The target is an acyl carrier protein from a Deltaproteobacteria bacterium. The binding site lies mostly on its helices and the loops beside them, and mixes acidic and hydrophobic side chains.

Target sequence: MELEQATPTRQAVRKRLAILMHEIAGVPLEQITETASVDNEIQMESVAFTELQVAIEEEYQIEIDPILILELNGFGAIADYVHGRIINGNGGHEQQPG

Starting antibody Fv: VH: EVQLVQSGPELKKPGASVKVSCKASGYTLTDFNINWVRQAPGQGLEWMGWIYPERGKLTYADDFKGRFVFSLDTSVSTAYLQISSLKAEDTAVYYCERNSRRDNWGQGTLVTVSS VL: DIQVTQSPSSLSASVGDRVTITCITSTDFIHLYNWYQQKPGKVPKLLISGVRYLAPGVPSRFSGSGSGTDFTLTISSLQPEDVATYYCLQIRPKSITFGQGTKVEIK

Predicted complex (target, then binder):
């Protein structure tokens, strides 16, 4: 179970998502910018894409819609979606660092 | 727990209209696409299209552009499928489905169109 | 304009048999490939997502494999409760397509 005391920030989710894309799909970290897209810079085969989905869901104890990820397409939008799912899964609480 | 509860069976005559409801609970409606799937008697599954609730975007498969209209009422967490100018070949079970790895289907709504 | 061809359309096998069902698509750029089970009189149920990932609660005798255009669902040891119709689903950003289905029976 994820710690009840803290919800990751938008930036923390972005960093973690980029690392997962790099580790699971081999996407070069320098290509994972805010405007990087599933169609171009962060392309993945079906197996890698599902591994990414599973990794996100297990790490944050959430469900995500994989078709919605593909429709959002851009890294920034995907990260915001994942962050929003974490917030909604934790009853809407967000705890800022600092 | 996530649930999709559909409206009950419908018996209609050709030319009438029907509106099938799919009430969602146990999750944030706008965070997941809602798919509509048709299954005619003795036939396979057909994807009809989806509603993208956060953006209000509707996507229809080619065979379902026209008489089939998806809609959403977020105030009551309910998706709708309306079929106008009903034909005998519209007789089918209609499912709503939440797109996720844990998979959630409504129980299905039988629409029967006969003279 | 994507075609999904599922084979066989039906099969009959004995309890304990290995059963293989195949889906072939007309294109090799598939983002997701799922398998569904529909038992007689029941709603469909997800078995496998993303080619090979078992859905929660699905018995380990079910497995998925494949790449490119060819994808396979395998039941390593068929059980009486596996009598159902099985569907593959191809998922792309702009289209979703079910295979025609494979009806599995016990002989």
């Amino acid at each position: 179970m994820e710690l009840e005391q803290a919800t990751p920030t938008r930036q923390a989710v972005r960093k973690r998502l980029a690392i997962l894309m790099h580790e699971i799909a081999g996407v070069p970290l320098e290509q994972i910018t805010e405007t990087a897209s599933v169609d171009n810079e962060i392309q993945m085969e079906s197996v890698a894409f599902t591994e990414l989905q599973v990794a996100i869901e297990e790490e944050y104890q959430i469900e995500i819609d994989p078709i919605l990820i593909l429709e959002l397409n851009g890294f920034g939008a995907i990260a915001d979606y994942v962050h929003g799912r974490i917030i909604n899964g934790n009853g809407g609480h967000e705890q800022q660092p600092g | 727990e996530v649930q999709l509860v559909q409206s009950g069976p419908e018996l209609k005559k050709p030319g009438a209209s029907v509106k099938v409801s799919c009430k969602a609970s146990g999750y944030t409606l706008t965070d997941f696409n809602i798919n509509w799937v048709r299954q005619a008697p003795g036939q396979g599954l057909e994807w009809m299209g989806w509603i993208y609730p956060e953006r209000g975007k509707l996507t229809y498969a080619d065979d379902f552009k026209g008489r089939f209209v998806f809609s959403l009422d977020t105030s009551v967490s309910t998706a709708y499928l309306q079929i106008s100018s009903l034909k005998a070949e519209d007789t089918a079970v209609y499912y709503c489905e939440r797109n996720s790895r844990r998979d959630n289907w409504g129980q299905g709504t039988l629409v029967t169109v006969s003279s | 304009d994507i075609q999904v061809t599922q084979s066989p359309s039906s099969l009959s096998a004995s309890v304990g048999d290995r059963v293989t069902i195949t889906c072939i698509t007309s294109t090799d750029f598939i983002h997701l490939y799922n398998w569904y089970q529909q038992k007689p009189g029941k709603v469909p149920k997800l078995l496998i997502s993303g080619v090979r990932y078992l859905a929660p609660g699905v018995p380990s005798r079910f497995s998925g494999s494949g790449s490119g255009t060819d994808f396979t669902l395998t039941i390593s040891s068929l059980q009486p409760e596996d009598v159902a119709t099985y569907y593959c689903l191809q998922i792309r950003p702009k289209s979703i397509t079910f295979g025609q289905g494979t009806k599995v029976e016990i002989k």

Numbering is sequential along each chain. Binder residues are marked HC (heavy chain) or LC (light chain), and unmarked residues are the target's. All structures and binding outcomes here were computed, not measured.

## Variant 1

HC F32D + HC R98K + LC G50N changed three positions. HC F32 had packed against E63, I64, D65 and R85, HC R98 had formed a salt bridge with E63, and LC G50 had grazed S46, V47 and T50.

The substitutions sharply reduced predicted affinity. No reliable bound structure emerged, so blame could not be assigned, although an aspartate beside E63 and D65 might be repelled.

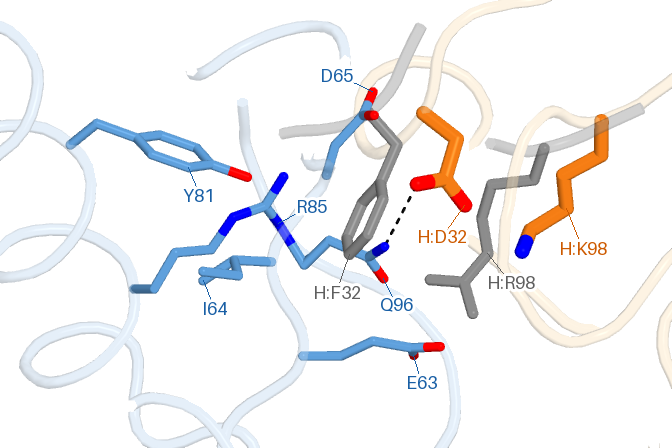
HC F32D + HC R98K near target E63, D65 and R85, with old side chains gray, new ones orange and target residues blue. Each close-up shows one of several predicted models, with close polar atoms joined by dashes; some don't hold up in repeat predictions, and the text doesn't count them.

## Variant 2

HC F32Y added a hydroxyl to the ring lying against E63, I64, D65 and R85.

When introduced, it greatly impaired modelled binding. The tyrosine hydrogen-bonded to E63 but left I64 and R85, and HC N99 lost its hydrogen bond to D65. The site seemed to fit phenylalanine too closely to accept an extra atom.

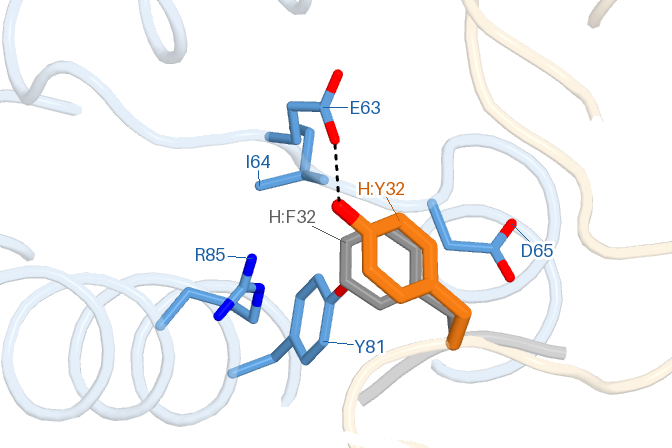
HC F32Y with target E63, I64, D65 and R85.

## Variant 3

HC N33V replaced a CDR-H1 asparagine whose backbone hydrogen-bonded to D65.

Predicted affinity was higher, and this became the parent sequence. Valine kept the backbone bond and added packing against I67 and L68, which probably suited a nonpolar neighbor better than an amide.

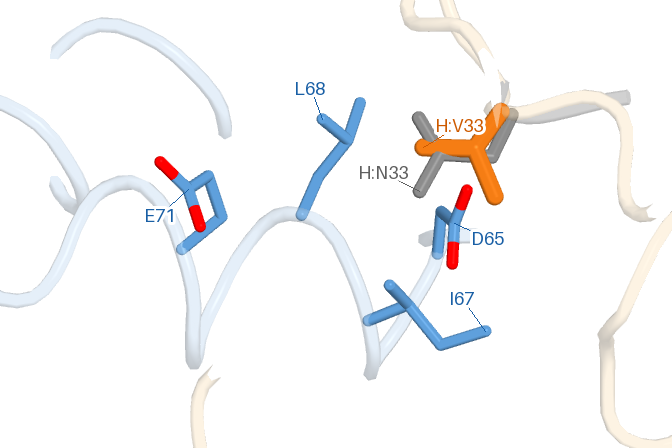
HC N33V with target D65, I67 and L68.

## Variant 4

HC F32Y + HC N99Y + LC I91Y placed tyrosines at the phenylalanine site and at two CDR3 positions that had packed against I67.

Put simply, the binder was predicted to stick far less tightly. HC Y99 reached P66, and LC Y91 reached L70 and hydrogen-bonded to E71, but HC Y32 again missed I64 and R85. That mutation had been costly alone and may explain the loss.

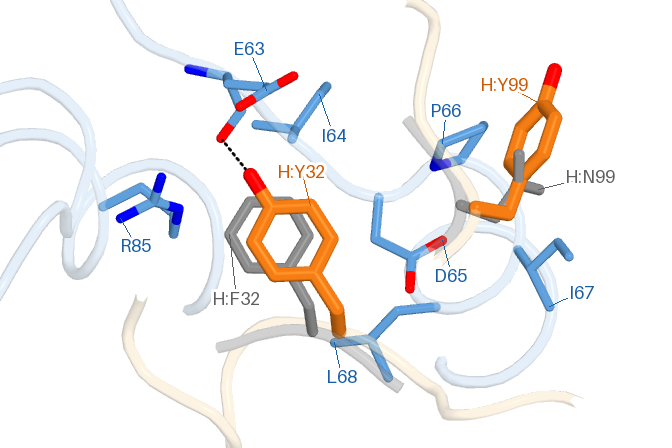
HC F32Y + HC N99Y near target E63, D65, P66 and I67.

## Variant 5

HC F32W + HC R101K + LC F29M enlarged the same ring and altered two other contacts. HC R101 had packed against Q53 and V54 and paired with E57, while LC F29 had touched M44.

Modelled association was disfavored relative to the parent sequence. Tryptophan missed R85, lysine kept only the E57 pairing while bonding to E63 through its backbone, and methionine found no lasting partner. HC R98 also lost its salt bridge. Any of these losses could have contributed.

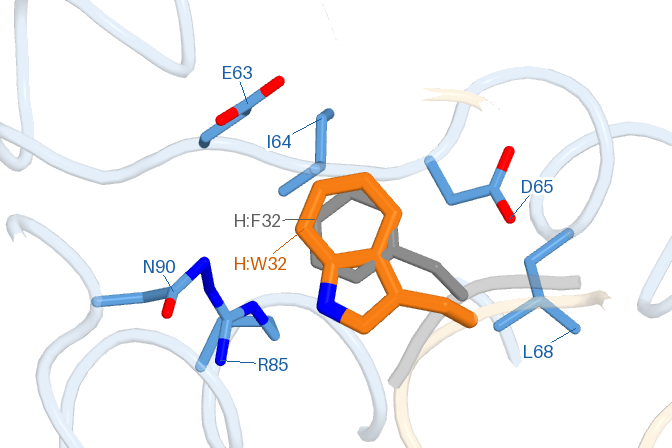
HC F32W with target E63, I64, D65 and R85.

## Variant 6

LC P93L replaced a CDR-L3 proline that had no stable contact with the target.

The predicted result was essentially no change in binding, and the mutation was not kept. Leucine reached D39, but a hydrocarbon probably gains little against a carboxylate.

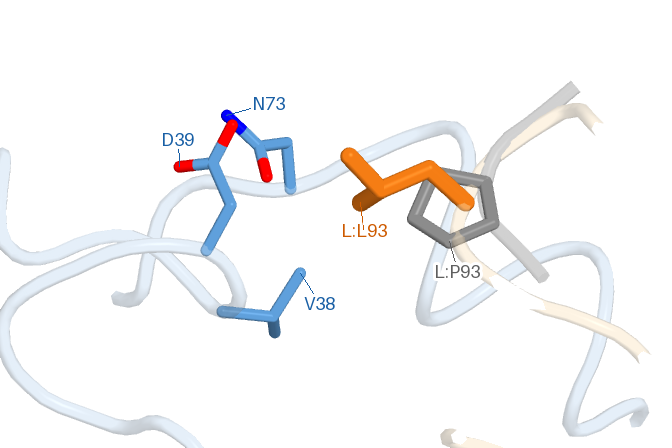
LC P93L near target V38 and D39.

## Variant 7

HC N99P + LC L32I + LC Y53I altered three loops. HC N99 had packed against I67, LC L32 against F49 and P66, and LC Y53 against T50, E51 and V54.

The substitutions enhanced predicted affinity, and all three joined the parent sequence. Proline added contact with D65 and LC I32 with L70, while LC I53 gave up V54. Closer packing may have outweighed the loss of two salt bridges, including HC R101 with E57, but no mutation could be credited individually.

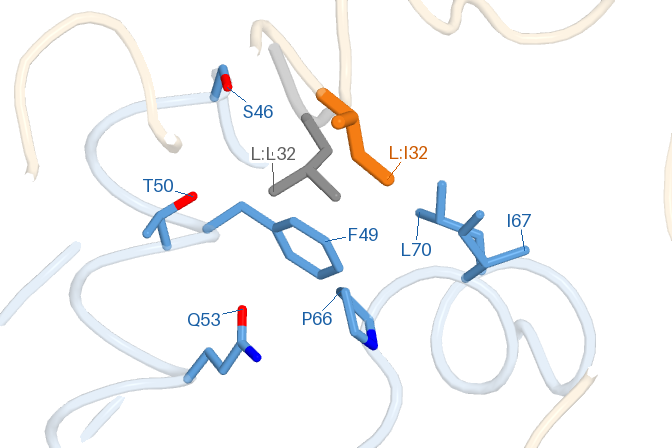
LC L32I with target F49, P66 and L70.

## Variant 8

HC P99N + LC V51F + LC I53R restored the asparagine and enlarged two CDR-L2 residues. The proline had rested on D65 and I67, LC V51 on V47, and LC I53 on T50 and E51.

Together they severely impaired modelled binding. Asparagine hydrogen-bonded to D65, phenylalanine spread over S46, V47 and T50, and arginine shifted to V54 and paired with E57. These contacts did not explain the drop, though HC W50 and HC K57 both lost interactions with E71.

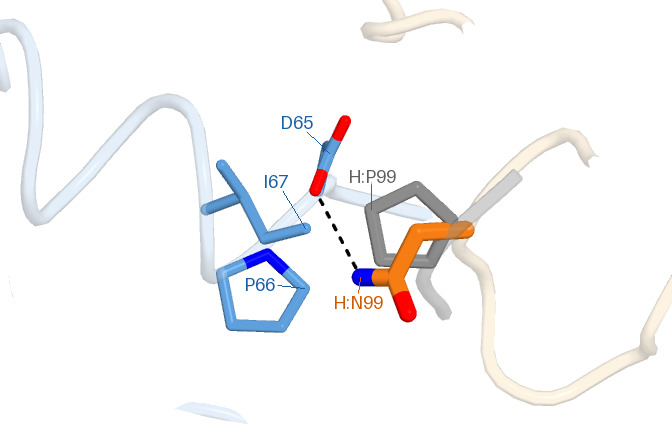
HC P99N with target D65, P66 and I67.

## Variant 9

In HC D31S + HC S100T + LC S49Y, the aspartate had paired with R85 and hydrogen-bonded to N88 and, through its backbone, Y81. HC S100 had skimmed E63, I64 and P66, and framework residue LC S49 had skimmed T50.

Predicted affinity was lower than for the parent sequence. Threonine hydrogen-bonded to E63 and tyrosine to Q53, but HC S31 lost the salt bridge and the N88 bond. Removing the charge opposite R85 was one plausible cause.

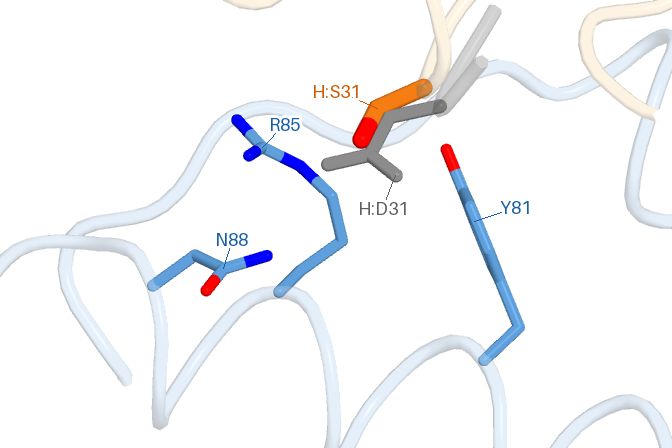
HC D31S with target Y81, R85 and N88.

## Variant 10

HC L29I changed a CDR-H1 residue with no persistent target contact.

The binder was expected to stick about as before, and leucine was retained. Isoleucine made no lasting contact either, which likely explains the result.

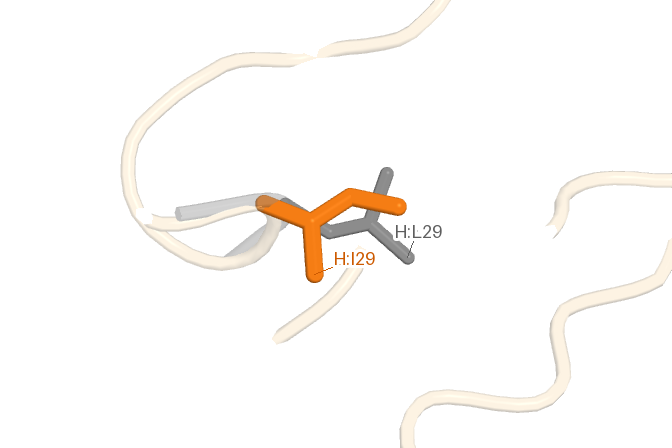
HC L29I, with no target residue close enough to draw.

## Variant 11

HC Y52S + HC E54Y + HC R55L remodelled CDR-H2. HC Y52 had packed against L68 and L72, while the two charged residues had made no stable contacts.

Predicted association was favored, and this became the parent sequence. Serine only brushed L68, but HC Y54 covered L68, L72 and Y81, and HC L55 covered L68, E71 and L72. As a set, the mutations appeared to bury more of this hydrophobic patch.

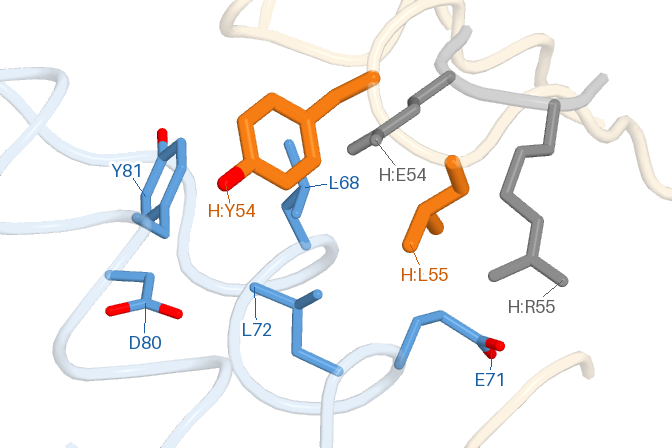
HC E54Y + HC R55L with target L68, E71, L72 and Y81.

## Variant 12

In LC Y33L + LC P93D + LC K94G, the tyrosine's backbone had hydrogen-bonded to S46. The proline had grazed E71, which the lysine held by a salt bridge and a backbone hydrogen bond.

Modelled binding hardly changed, and the parent sequence stood. Leucine preserved the S46 bond, aspartate sat near the like-charged D39, and glycine almost lost touch with E71. A new backbone bond from LC I30 to S46 may have compensated.

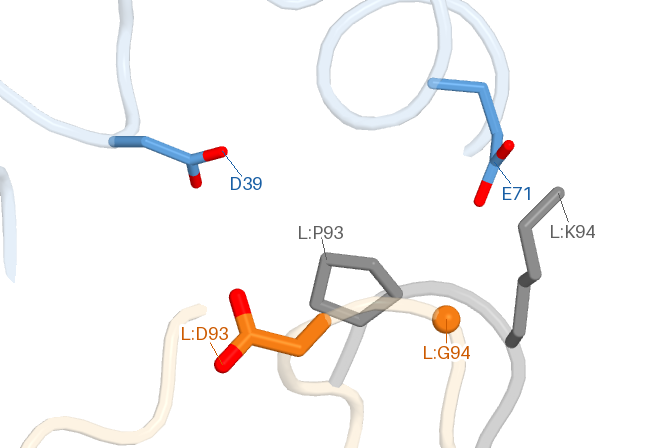
LC P93D + LC K94G near target D39 and E71.

## Variant 13

HC Y54K replaced the ring covering L68, L72 and Y81.

The substitution was roughly neutral for predicted affinity and was not adopted. Lysine lost L72 but still packed against L68 and Y81, presumably through its long aliphatic stem, so a ring seemed unnecessary here.

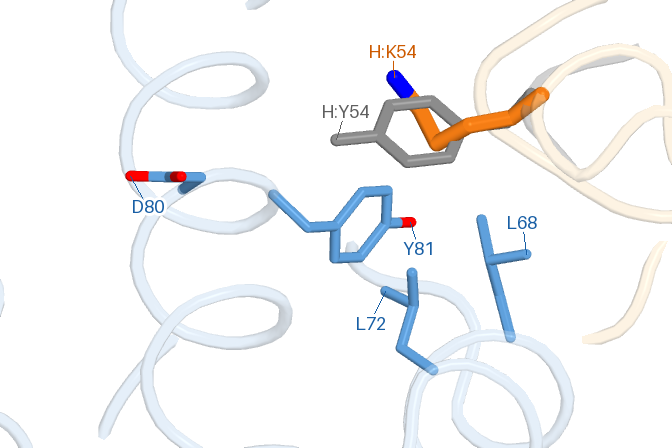
HC Y54K with target L68, L72 and Y81.

## Variant 14

HC Y54W + HC R98Y + LC S49L changed that same ring, the arginine paired with E63, and the serine skimming T50.

When introduced, these mutations impaired predicted binding. Tryptophan kept L68 and Y81, as the tolerated lysine had, and leucine packed against T50. HC Y98 offered E63 only a hydrogen bond, making the lost salt bridge a reasonable but unproven suspect.

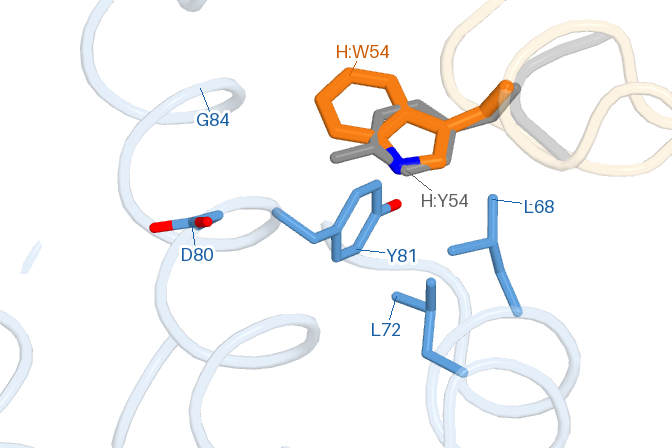
HC Y54W with target L68, L72 and Y81.

## Variant 15

LC S49N lengthened the framework side chain that lightly touched T50.

Computed affinity was similar, and serine was retained. Asparagine packed against T50 while LC G50 lost its backbone bond to that residue, perhaps an even trade.

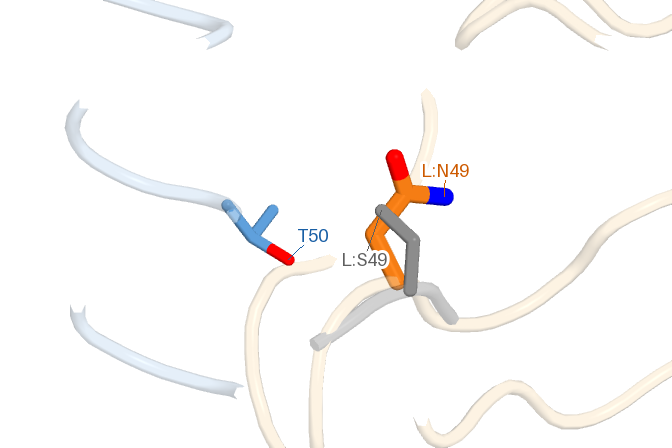
LC S49N with target T50.

## What the target wants

The best design was variant 11, carrying HC N33V + HC Y52S + HC E54Y + HC R55L + HC N99P + LC L32I + LC Y53I. Its modelled interface was confident, and its predicted binding was far better than that of the starting Fv.

Final sequence: VH: EVQLVQSGPELKKPGASVKVSCKASGYTLTDFVINWVRQAPGQGLEWMGWISPYLGKLTYADDFKGRFVFSLDTSVSTAYLQISSLKAEDTAVYYCERPSRRDNWGQGTLVTVSS VL: DIQVTQSPSSLSASVGDRVTITCITSTDFIHIYNWYQQKPGKVPKLLISGVRILAPGVPSRFSGSGSGTDFTLTISSLQPEDVATYYCLQIRPKSITFGQGTKVEIK

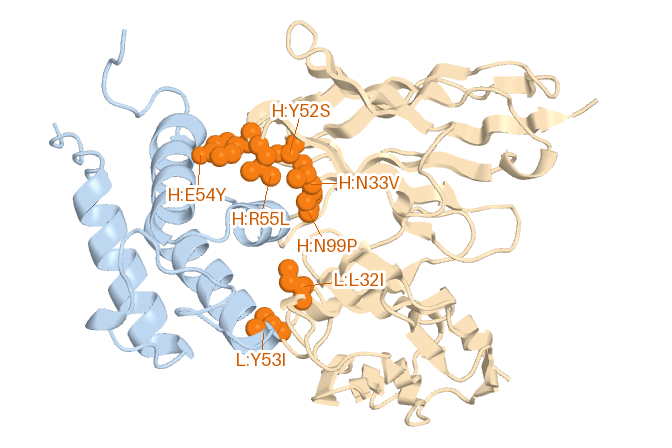
The final complex, with the target pale blue, the binder pale orange and side chains changed from the start as orange spheres.

The predictions favored nonpolar coverage of the stretch from P66 to L72. That meant valine at HC 33 and proline at HC 99 against I67, isoleucine at LC 32 against F49, P66 and L70, and leucine at HC 55 against L68 and L72. HC 54 accepted tyrosine or lysine against L68 and Y81, and the best design used compact branched residues at LC 51 and LC 53 against V47 and T50. Of these choices, only HC N33V improved predicted binding in a test of its own.

The predictions also favored keeping phenylalanine at HC 32, since every variant replacing it fared worse. Less directly, they supported an acid at HC 31 opposite R85 and arginine at HC 98 opposite E63. They argued against trading these contacts or nonpolar packing for extra polar bonds, which repeatedly appeared in variants with weaker modelled binding.